# Design review: a minibinder against a DUF362 domain protein

The target, a DUF362 domain-containing protein from Eubacteriales: MEKNEICVIYGKDYKEMTKKILRTSELAELIPSKDTLVGIKPNLVSPSEASYGATTHPEIVAGILEYLQENGFQRMVILEGSWVGDRTSDALEICGYRSLCERYGVEFWDTQKDGSYQEECRGMKLNLCDSVRKIEFLVNVPVWKGHCQTKITCALKNLKGLIPNSEKRRFHSMGLHAPIAHLNCGIHQDFIVVDHICGDLDFEDGGNPVVCDRILTARDPVLCDAYVCEKMHYRLEEVPYVGLAQDLGVGSADLSKLVLHSCQEVEEELPYARKIVELRDAVEEVESCSACYGYLIPALDRLREEGKFSMLREKICIGQGYRGKTGELGIGNCTRKFRHSLEGCPPTENQIYDFLKEFLER

The starting binder, 73 residues long: SARAAALEHMRQQLLRVVEHLLEGVDKGEPSNSPATEAELREMERRLESGDLSDEELHQIRQYLRPDIDGFKN

Folding the sequences together gives this model.
């Protein structure tokens, strides 16, 4: 598998799909020796089951472990740290990774409990978890999902689980994009297995999954994330850390050089491409929070599927920027002075759906 | 109940976020948080005591949303 290649597989047996795509991608041939310590880095951002669209399906990691063991590799570890607000130990239990580690006889290294070291990352000094230095071949296993501040999460951003919590605070202070790009200079991901089974389109927390039933492999994280941007209808400039990583020499965002290999005959059109454009155009957002916006989009999608979305003649206003202002149609307490407003902070998806349905049927 | 468990989980998440932000304050780090040190210490006290209505808990979450969104993977 060359650096300009991405492989894709569709199906419903996620473990066997993973093993098949790894054979096609020839992962075993990329690993220097059978004694290499292989690190597997899933996304376990929170204690939320993979079916909610935020965390890596354990079946994919099971497929990676089985593939490697069947090819004679015996030194594997899983490593990850959840976001600041959750404990990694809780994510291990809820996401099924404790039983996974027991079944395959592998350790889990909790990077929230790790020490750190400073690394010069091509012009930015970053603190990285000590466990990173022990990994000799890194298999990054991101979820292809949305993110409220960075638009997407996939290969480049998934490495944030390998920095200490104090460094996550620093990343936030720096505005996220620059330190994410420099982080990918300090940690080399050798292979990428993308979980695109049911990633949430809009938010890193999940709860509103869109089923795509596919897995991808890649070697170049910049090319991988540029491909994600294209399919999610973001211009590369809307996700600055991708272009920054290219400028720093991490990889290439040039999709004209991409060679896409499908394990099936034809790549199917992704179900959310039209949804993104239609739903984004119906909403007028001013300083919205992720909770209100995250429930609005799925509610709108339900109305669209029922054929009622075309009845909408007003923009739906959302966000703190509407406090004290008047308008026609709003969602959340921030729009409480609007003529038609659903109160809540946040209102639930069902409350939003019911409110808009009644509004459209008046 | 499932609703009570979800609210307790949210309380624990918010407490960890506030404690984490206060760790940065105590070290003298620059911050993008909308909350002042005094506000963070009051939030910590209220979150630890558990003397918060559901609405008050959601108000704290909404106020800290920029920090929460910035910390997630």
């Amino acid at each position: 598998m060359e650096k300009n290649e991405i492989c894709v597989i569709y199906g419903k047996d996620y473990k066997e799909m993973t093993k098949k795509i790894l054979r096609t991608s020839e992962l075993a041939e990329l690993i220097p020796s059978k004694d290499t310590l292989v690190g597997i880095k899933p996304n376990l951002v929170s204690p939320s089951e993979a079916s909610y669209g935020a965390t890596t399906h354990p079946e994919i990691v099971a497929g990676i472990l089985e593939y490697l063991q069947e090819n004679g590799f015996q030194r594997m570890v899983i490593l990850e740290g959840s976001w600041v607000g959750d404990r990694t130990s809780d994510a291990l239990e809820i996401c099924g990774y404790r039983s996974l580690c027991e079944r395959y006889g592998v350790e889990f290294w909790d990077t929230q409990k790790d020490g750190s070291y400073q690394e010069e990352c091509r012009g930015m000094k970053l603190n990285l978890c000590d466990s990173v230095r022990k990994i000799e071949f890194l298999v990054n296993v991101p979820v292809w999902k949305g993110h409220c501040q960075t638009k997407i999460t996939c290969a480049l951003k998934n490495l944030k689980g390998l920095i200490p919590n104090s460094e996550k605070r620093r990343f936030h202070s720096m505005g996220l994009h620059a330190p994410i790009a420099h982080l990918n200079c300090g940690i080399h991901q050798d292979f990428i297995v993308v979980d695109h089974i049911c990633g949430d389109l809009d938010f890193e927390d999940g709860g509103n999954p869109v089923v795509c039933d596919r897995i991808l492999t890649a070697r170049d994280p910049v090319l991988c994330d540029a491909y994600v941007c294209e399919k999610m209808h973001y211009r590369l400039e809307e996700v600055p850390y991708v272009g920054l990583a290219q400028d720093l020499g991490v990889g290439s965002a040039d999709l004209s050089k991409l060679v896409l290999h499908s394990c099936q005959e034809v790549e199917e059109e992704l179900p959310y491409a039209r949804k993104i454009v239609e739903l984004r155009d119906a909403v007028e957002e001013v300083e919205s929070c992720s909770a209100c916006y995250g429930y609005l989009i799925p509610a709108l999608d339900r109305l669209r599927e029922e054929g009622k979305f075309s009845m909408l003649r007003e923009k739906i206003c959302i966000g703190q920027g509407y406090r004290g202002k008047t308008g026609e149609l709003g969602i959340g307490n921030c729009t409480r002075k609007f003529r038609h407003s659903l109160e809540g902070c946040p209102p639930t998806e069902n409350q939003i759906y019911d409110f808009l349905k009644e509004f459209l049927e008046r | 109940s499932a609703r009570a468990a979800a609210l307790e989980h949210m309380r624990q998440q918010l407490l960890r976020v506030v404690e984490h932000l206060l760790e940065g304050v105590d070290k003298g780090e620059p911050s993008n948080s909308p909350a002042t040190e005094a506000e963070l210490r009051e939030m910590e006290r209220r979150l630890e005591s558990g003397d918060l209505s559901d609405e008050e808990l959601h108000q704290i979450r909404q106020y800290l949303r920029p920090d929460i969104d910035g910390f997630k993977n």

The binder's first helix lies along the target's W83–R87 loop and reaches target R169, which pairs with binder E23 and E29. The third helix and tail sit among target W83, Q149, K157, H172, E204 and D205.

All structures and binding outcomes here come from computational prediction, not measurement. Each design is compared with its parent, the best design so far. Target residues are labelled as such, and all others are the binder's.

## Around target R169 and H172

The first design combines Q62E and D67Q in the third helix, where Q62 rests against target C345 and D67 hydrogen-bonds to target H172. When the pair is modelled, the complex is about as stable as before, and the parent stays. E62 only grazes target Q320, while Q67 touches target H172 without the hydrogen bond, suggesting that this bond is dispensable.

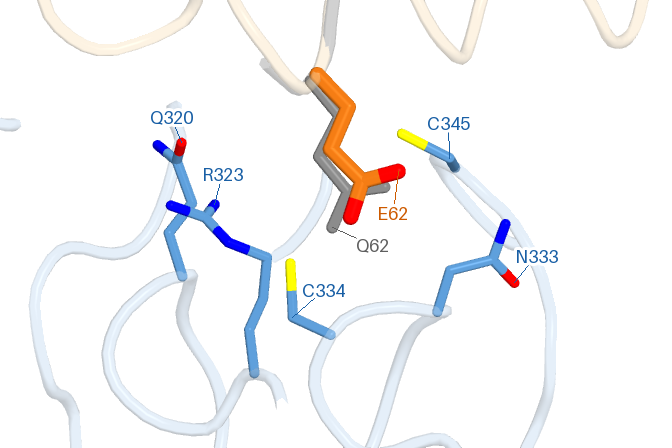
Q62E is shown with the old side chain in gray, the new one in orange, and target residues including Q320, R323 and C345 in blue. Only one of the repeated predictions is pictured each time, with dashes for its possible hydrogen bonds; a bond that most other predictions lack is treated as absent in the text.

H20V replaces a first-helix histidine that touches target V84 and hydrogen-bonds to target N165 and R169. It comes with P66F in the third helix, where proline offers only a backbone bond to target Q149. Basically, the pair pushes predicted binding upward, and this design becomes the parent. V20 stays against target R169, while F66 keeps the backbone bond and adds contact with target Q149 and H172. The ring plausibly covers surface that proline leaves bare, though either replacement could be responsible.

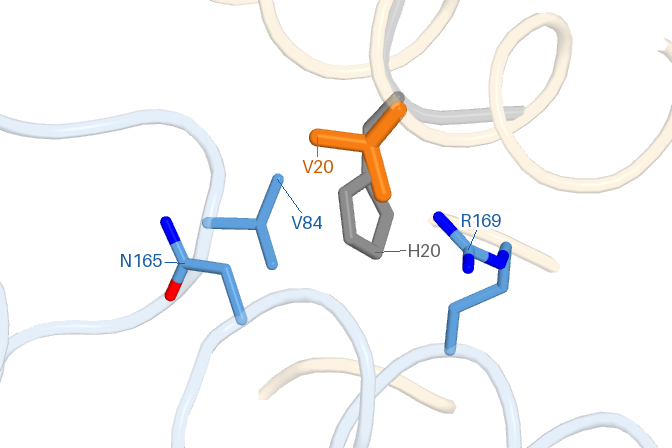
H20V is shown beside target V84, N165 and R169, with the old binder overlaid on the new pose.

Q13Y and E23R both alter the first helix. Q13 lies against target W83 and G85 and hydrogen-bonds to target D86, while E23 forms a salt bridge with target R169. The replacements greatly weaken predicted binding and are dropped. The binder cannot be placed reliably, so contacts offer no explanation. Tyrosine may crowd the target loop, and arginine may repel target R169.

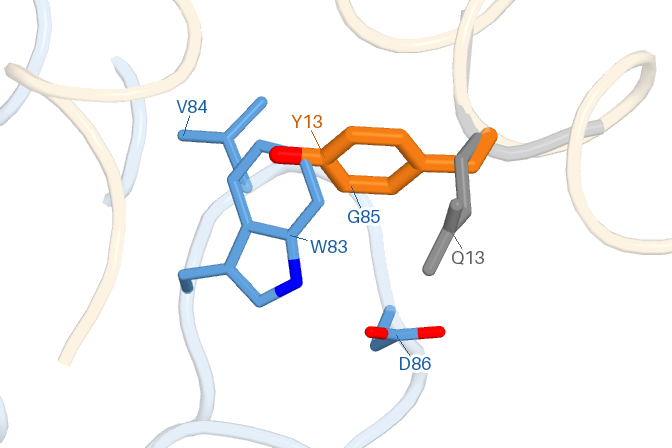
Q13Y is overlaid on the parent's pose beside target W83, V84, G85 and D86.

## The tail and the contacts flanking the first helix

F66M removes the ring lying against target Q149 and H172. Its partner, K72P, replaces a tail lysine that touches target V45, W83 and E204, pairs with target D205, and bonds through its backbone to target H147 and K157. With both in place, the target is predicted to be engaged far worse than by the parent, which stays. No dependable pose emerges. Proline restricts the backbone and lacks an amide hydrogen, so it may disrupt the tail, though losing the ring could also matter.

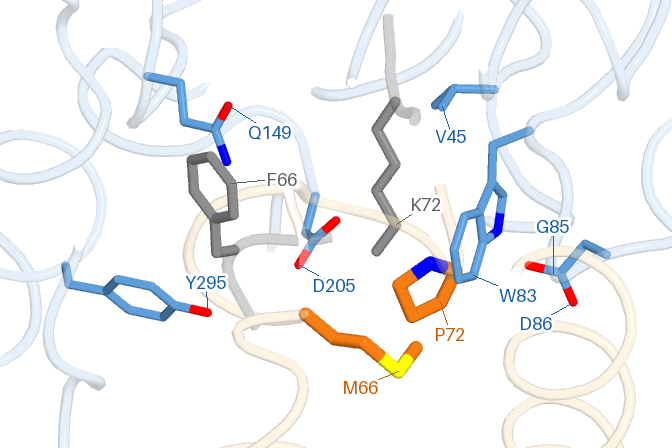
K72P and F66M are overlaid on the parent's pose near target V45, W83, Q149 and D205.

E29D shortens a loop residue that forms a salt bridge with target R169, and L64M changes a third-helix residue with no lasting target contact. When they are modelled, the complex is strongly destabilized, and neither is kept. D29 hardly reaches target R169, which also loses its bonds to E23 and the V20 backbone. Glutamate's extra reach probably supports this cluster, although M64 could affect the binder's fold.

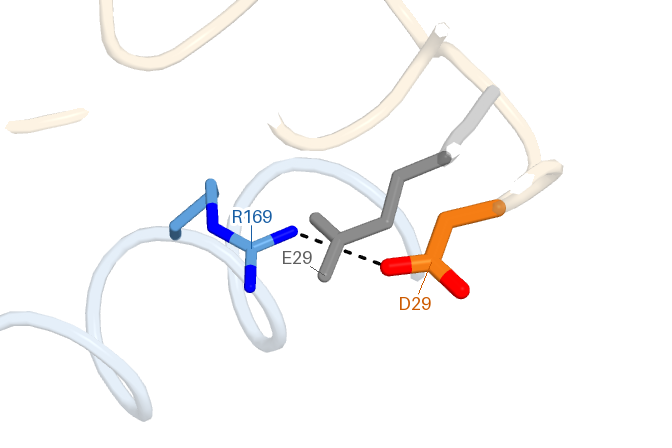
E29D is shown beside target R169.

Q13E puts a charge on the hydrogen-bond partner of target D86, and K27R changes a first-helix lysine near the like-charged target R169. The pair pushes predicted binding downward and is dropped. E13 still touches target W83 and G85 but loses the hydrogen bond, while R27 remains near target R169. Trading a hydrogen-bond donor for an acid beside target D86 is the likely cost.

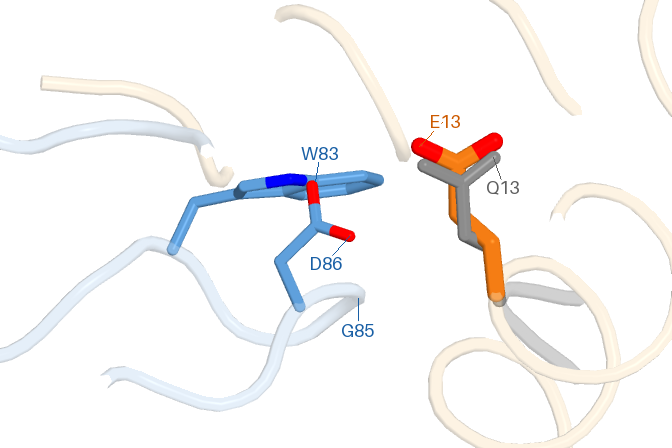
Q13E is shown with target W83, G85 and D86.

## The third helix and binder position 23

Q62S changes a residue that only brushes target Y295 in this parent. It accompanies D69Y, where aspartate nestles against target C148, Q149 and E204 and makes a backbone bond to target H147. Together they sharply weaken predicted binding, and the parent stays. The pose is too uncertain to interpret, but tyrosine may be too large for the enclosed space at position 69.

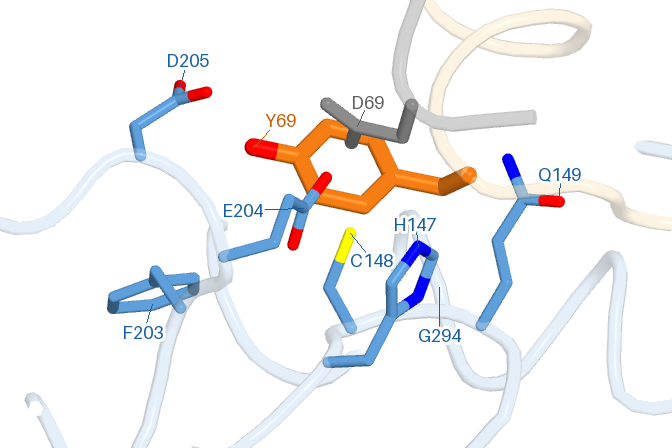
D69Y is overlaid on the parent's pose among target H147, C148, Q149, E204 and D205.

E23Y replaces a salt-bridge partner of target R169, and I68W enlarges a side chain resting on target W83. With these in place, modelled engagement is far worse than the parent's, and both are discarded. No reliable placement is found. Tryptophan may not fit beside target W83, but its effect cannot be separated from the tyrosine's.

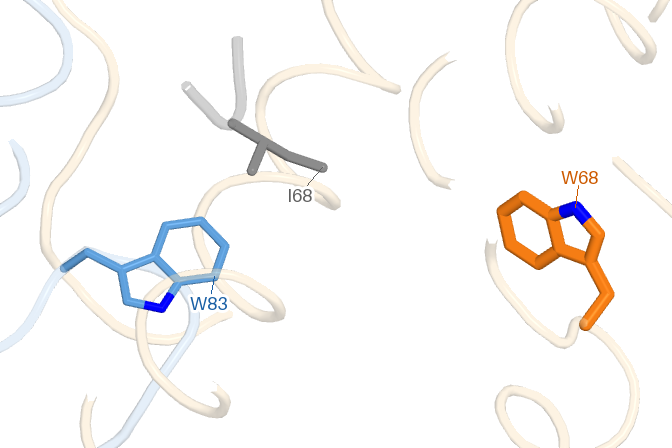
I68W is overlaid on the parent's pose next to target W83.

E23F replaces the same glutamate, alongside R65G at a position that scarcely meets target F203. When the pair is modelled, the stability of the complex is essentially unaffected, so the parent stays. F23 settles against target S166, G65 skims target C289 and Q320, and N32 gains a hydrogen bond to target H172. The E23 salt bridge thus appears replaceable, which casts suspicion on I68W in the previous design.

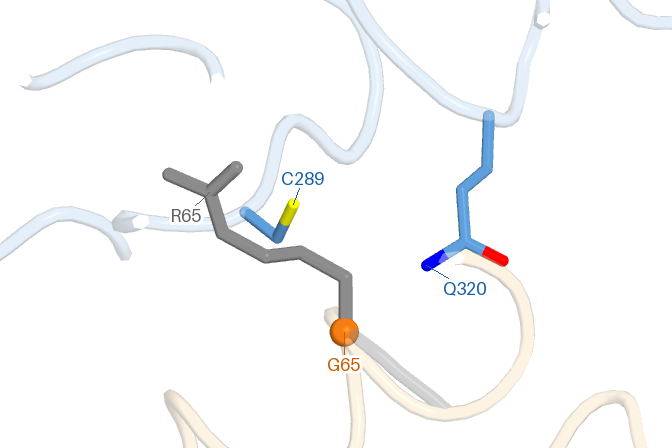
R65G is shown near target C289 and Q320, with the old binder overlaid on the new pose.

## The first-helix face, the rim and the tail

R16H and V20E fall on successive turns of the first helix. R16 hydrogen-bonds to the backbone of target G85, and V20 lies against target R169. Basically, the pair pushes predicted binding far downward, and it is not kept. H16 bonds to the backbone of target V84 and E20 to target N165, but the binder shifts and E23 loses its salt bridge. The new polar contacts may favor a less suitable helix position.

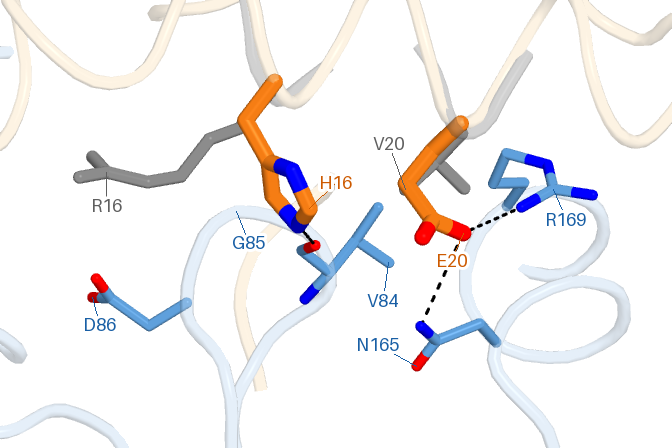
R16H and V20E are shown with target V84, G85, N165 and R169, with the old binder overlaid on the new pose.

R46K in the second helix and Y63R in the third replace residues with no persistent target contact. They improve predicted binding, and both enter the parent. K46 remains off the interface, R63 sits near the like-charged target R323, and N32 gains a hydrogen bond to target H172. The edited residues' contacts do not explain the gain, which may be indirect.

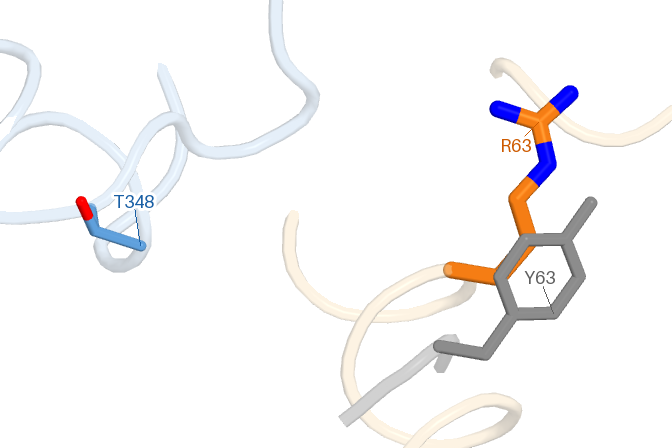
Y63R is shown with target T348.

G24D adds an acid where the first helix just reaches target R169, and K72F replaces the tail lysine paired with target D205. With both in place, predicted engagement is far worse than the parent's, and they are dropped. F72 touches the same neighbors but cannot form the salt bridge. D24 pairs with target R169, while E29 loses that pairing. Either lost bridge could account for the decline.

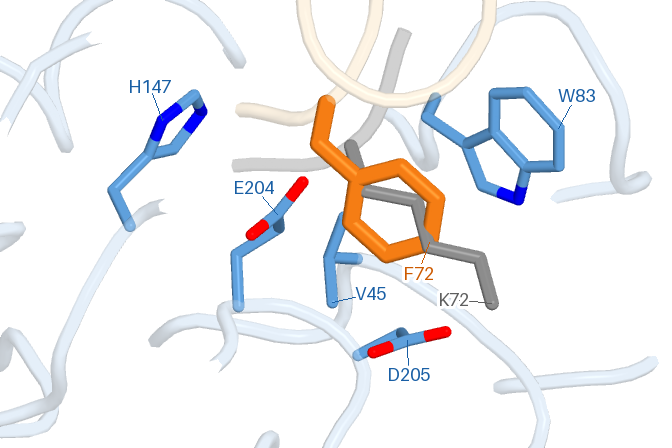
K72F is shown among target V45, W83, H147, E204 and D205.

Q13R changes the hydrogen-bond partner of target D86, and V20F enlarges the valine lying against target V84 and R169. The replacements weaken predicted binding, so the parent stays. R13 forms a salt bridge with target D86 and F20 reaches target N165, but F71 loses contact with target K168 and R169. The added bulk may gain local contact at the expense of F71's fit.

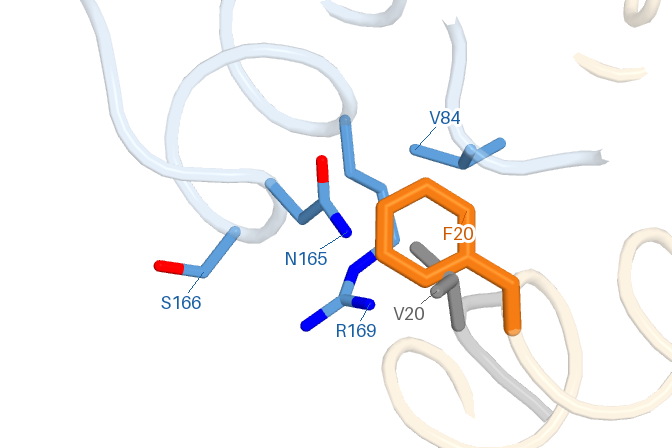
V20F is shown with target V84, N165, S166 and R169.

V20F replaces the same valine again, now with R63Y, which restores tyrosine in place of the arginine near target R323. When they are modelled, the complex is destabilized, and neither is kept. Y63 makes only glancing contact, F20 again reaches target N165, and F71 loses contact with target W83 and K168. Both F20 designs also lose the bond from N32 to target H172, which suggests crowding, though neither isolates V20F.

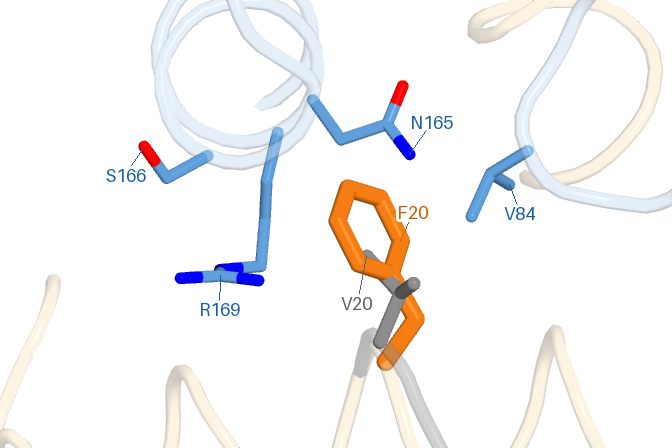
V20F is shown beside target V84, N165, S166 and R169.

## The whole interface

The best design carries H20V, R46K, Y63R and P66F. It is predicted to bind far better than the start, and its interface is modelled with confidence.

Its sequence: SARAAALEHMRQQLLRVVEVLLEGVDKGEPSNSPATEAELREMERKLESGDLSDEELHQIRQRLRFDIDGFKN

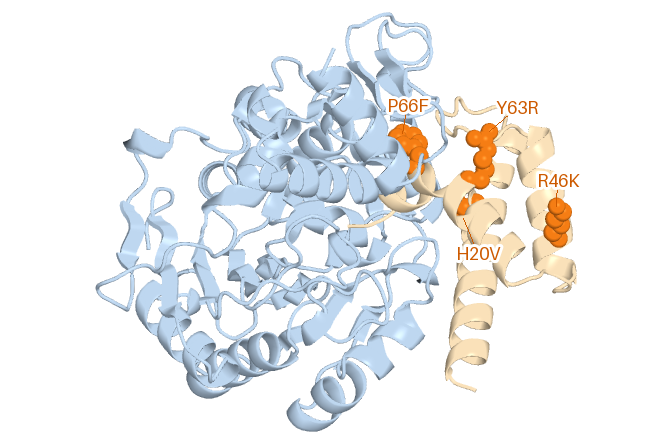
The final complex is shown with the target in pale blue, the binder in pale orange, and side chains that differ from the start as orange spheres.

Because replacements come in pairs, preferences at single positions are inferences. On the first helix, the predictions favor neutral, hydrogen-bonding Q13 beside target D86 over tyrosine, glutamate or arginine, and compact, nonpolar V20 over larger or charged residues. They favor a full-length glutamate at position 29 to reach target R169, while position 23 can accept phenylalanine.

On the third helix and tail, they favor aromatic F66 against target Q149 and H172, moderately sized I68 against target W83, small, polar D69, and positively charged K72 paired with target D205. F71, never replaced, spans target W83 and the target helix bearing R169, and its fit appears worth preserving. K46 and R63 are favored together for unclear reasons. The predictions argue against bulky rings at positions 13, 20, 68 and 69, shortening E29, and proline or phenylalanine at position 72.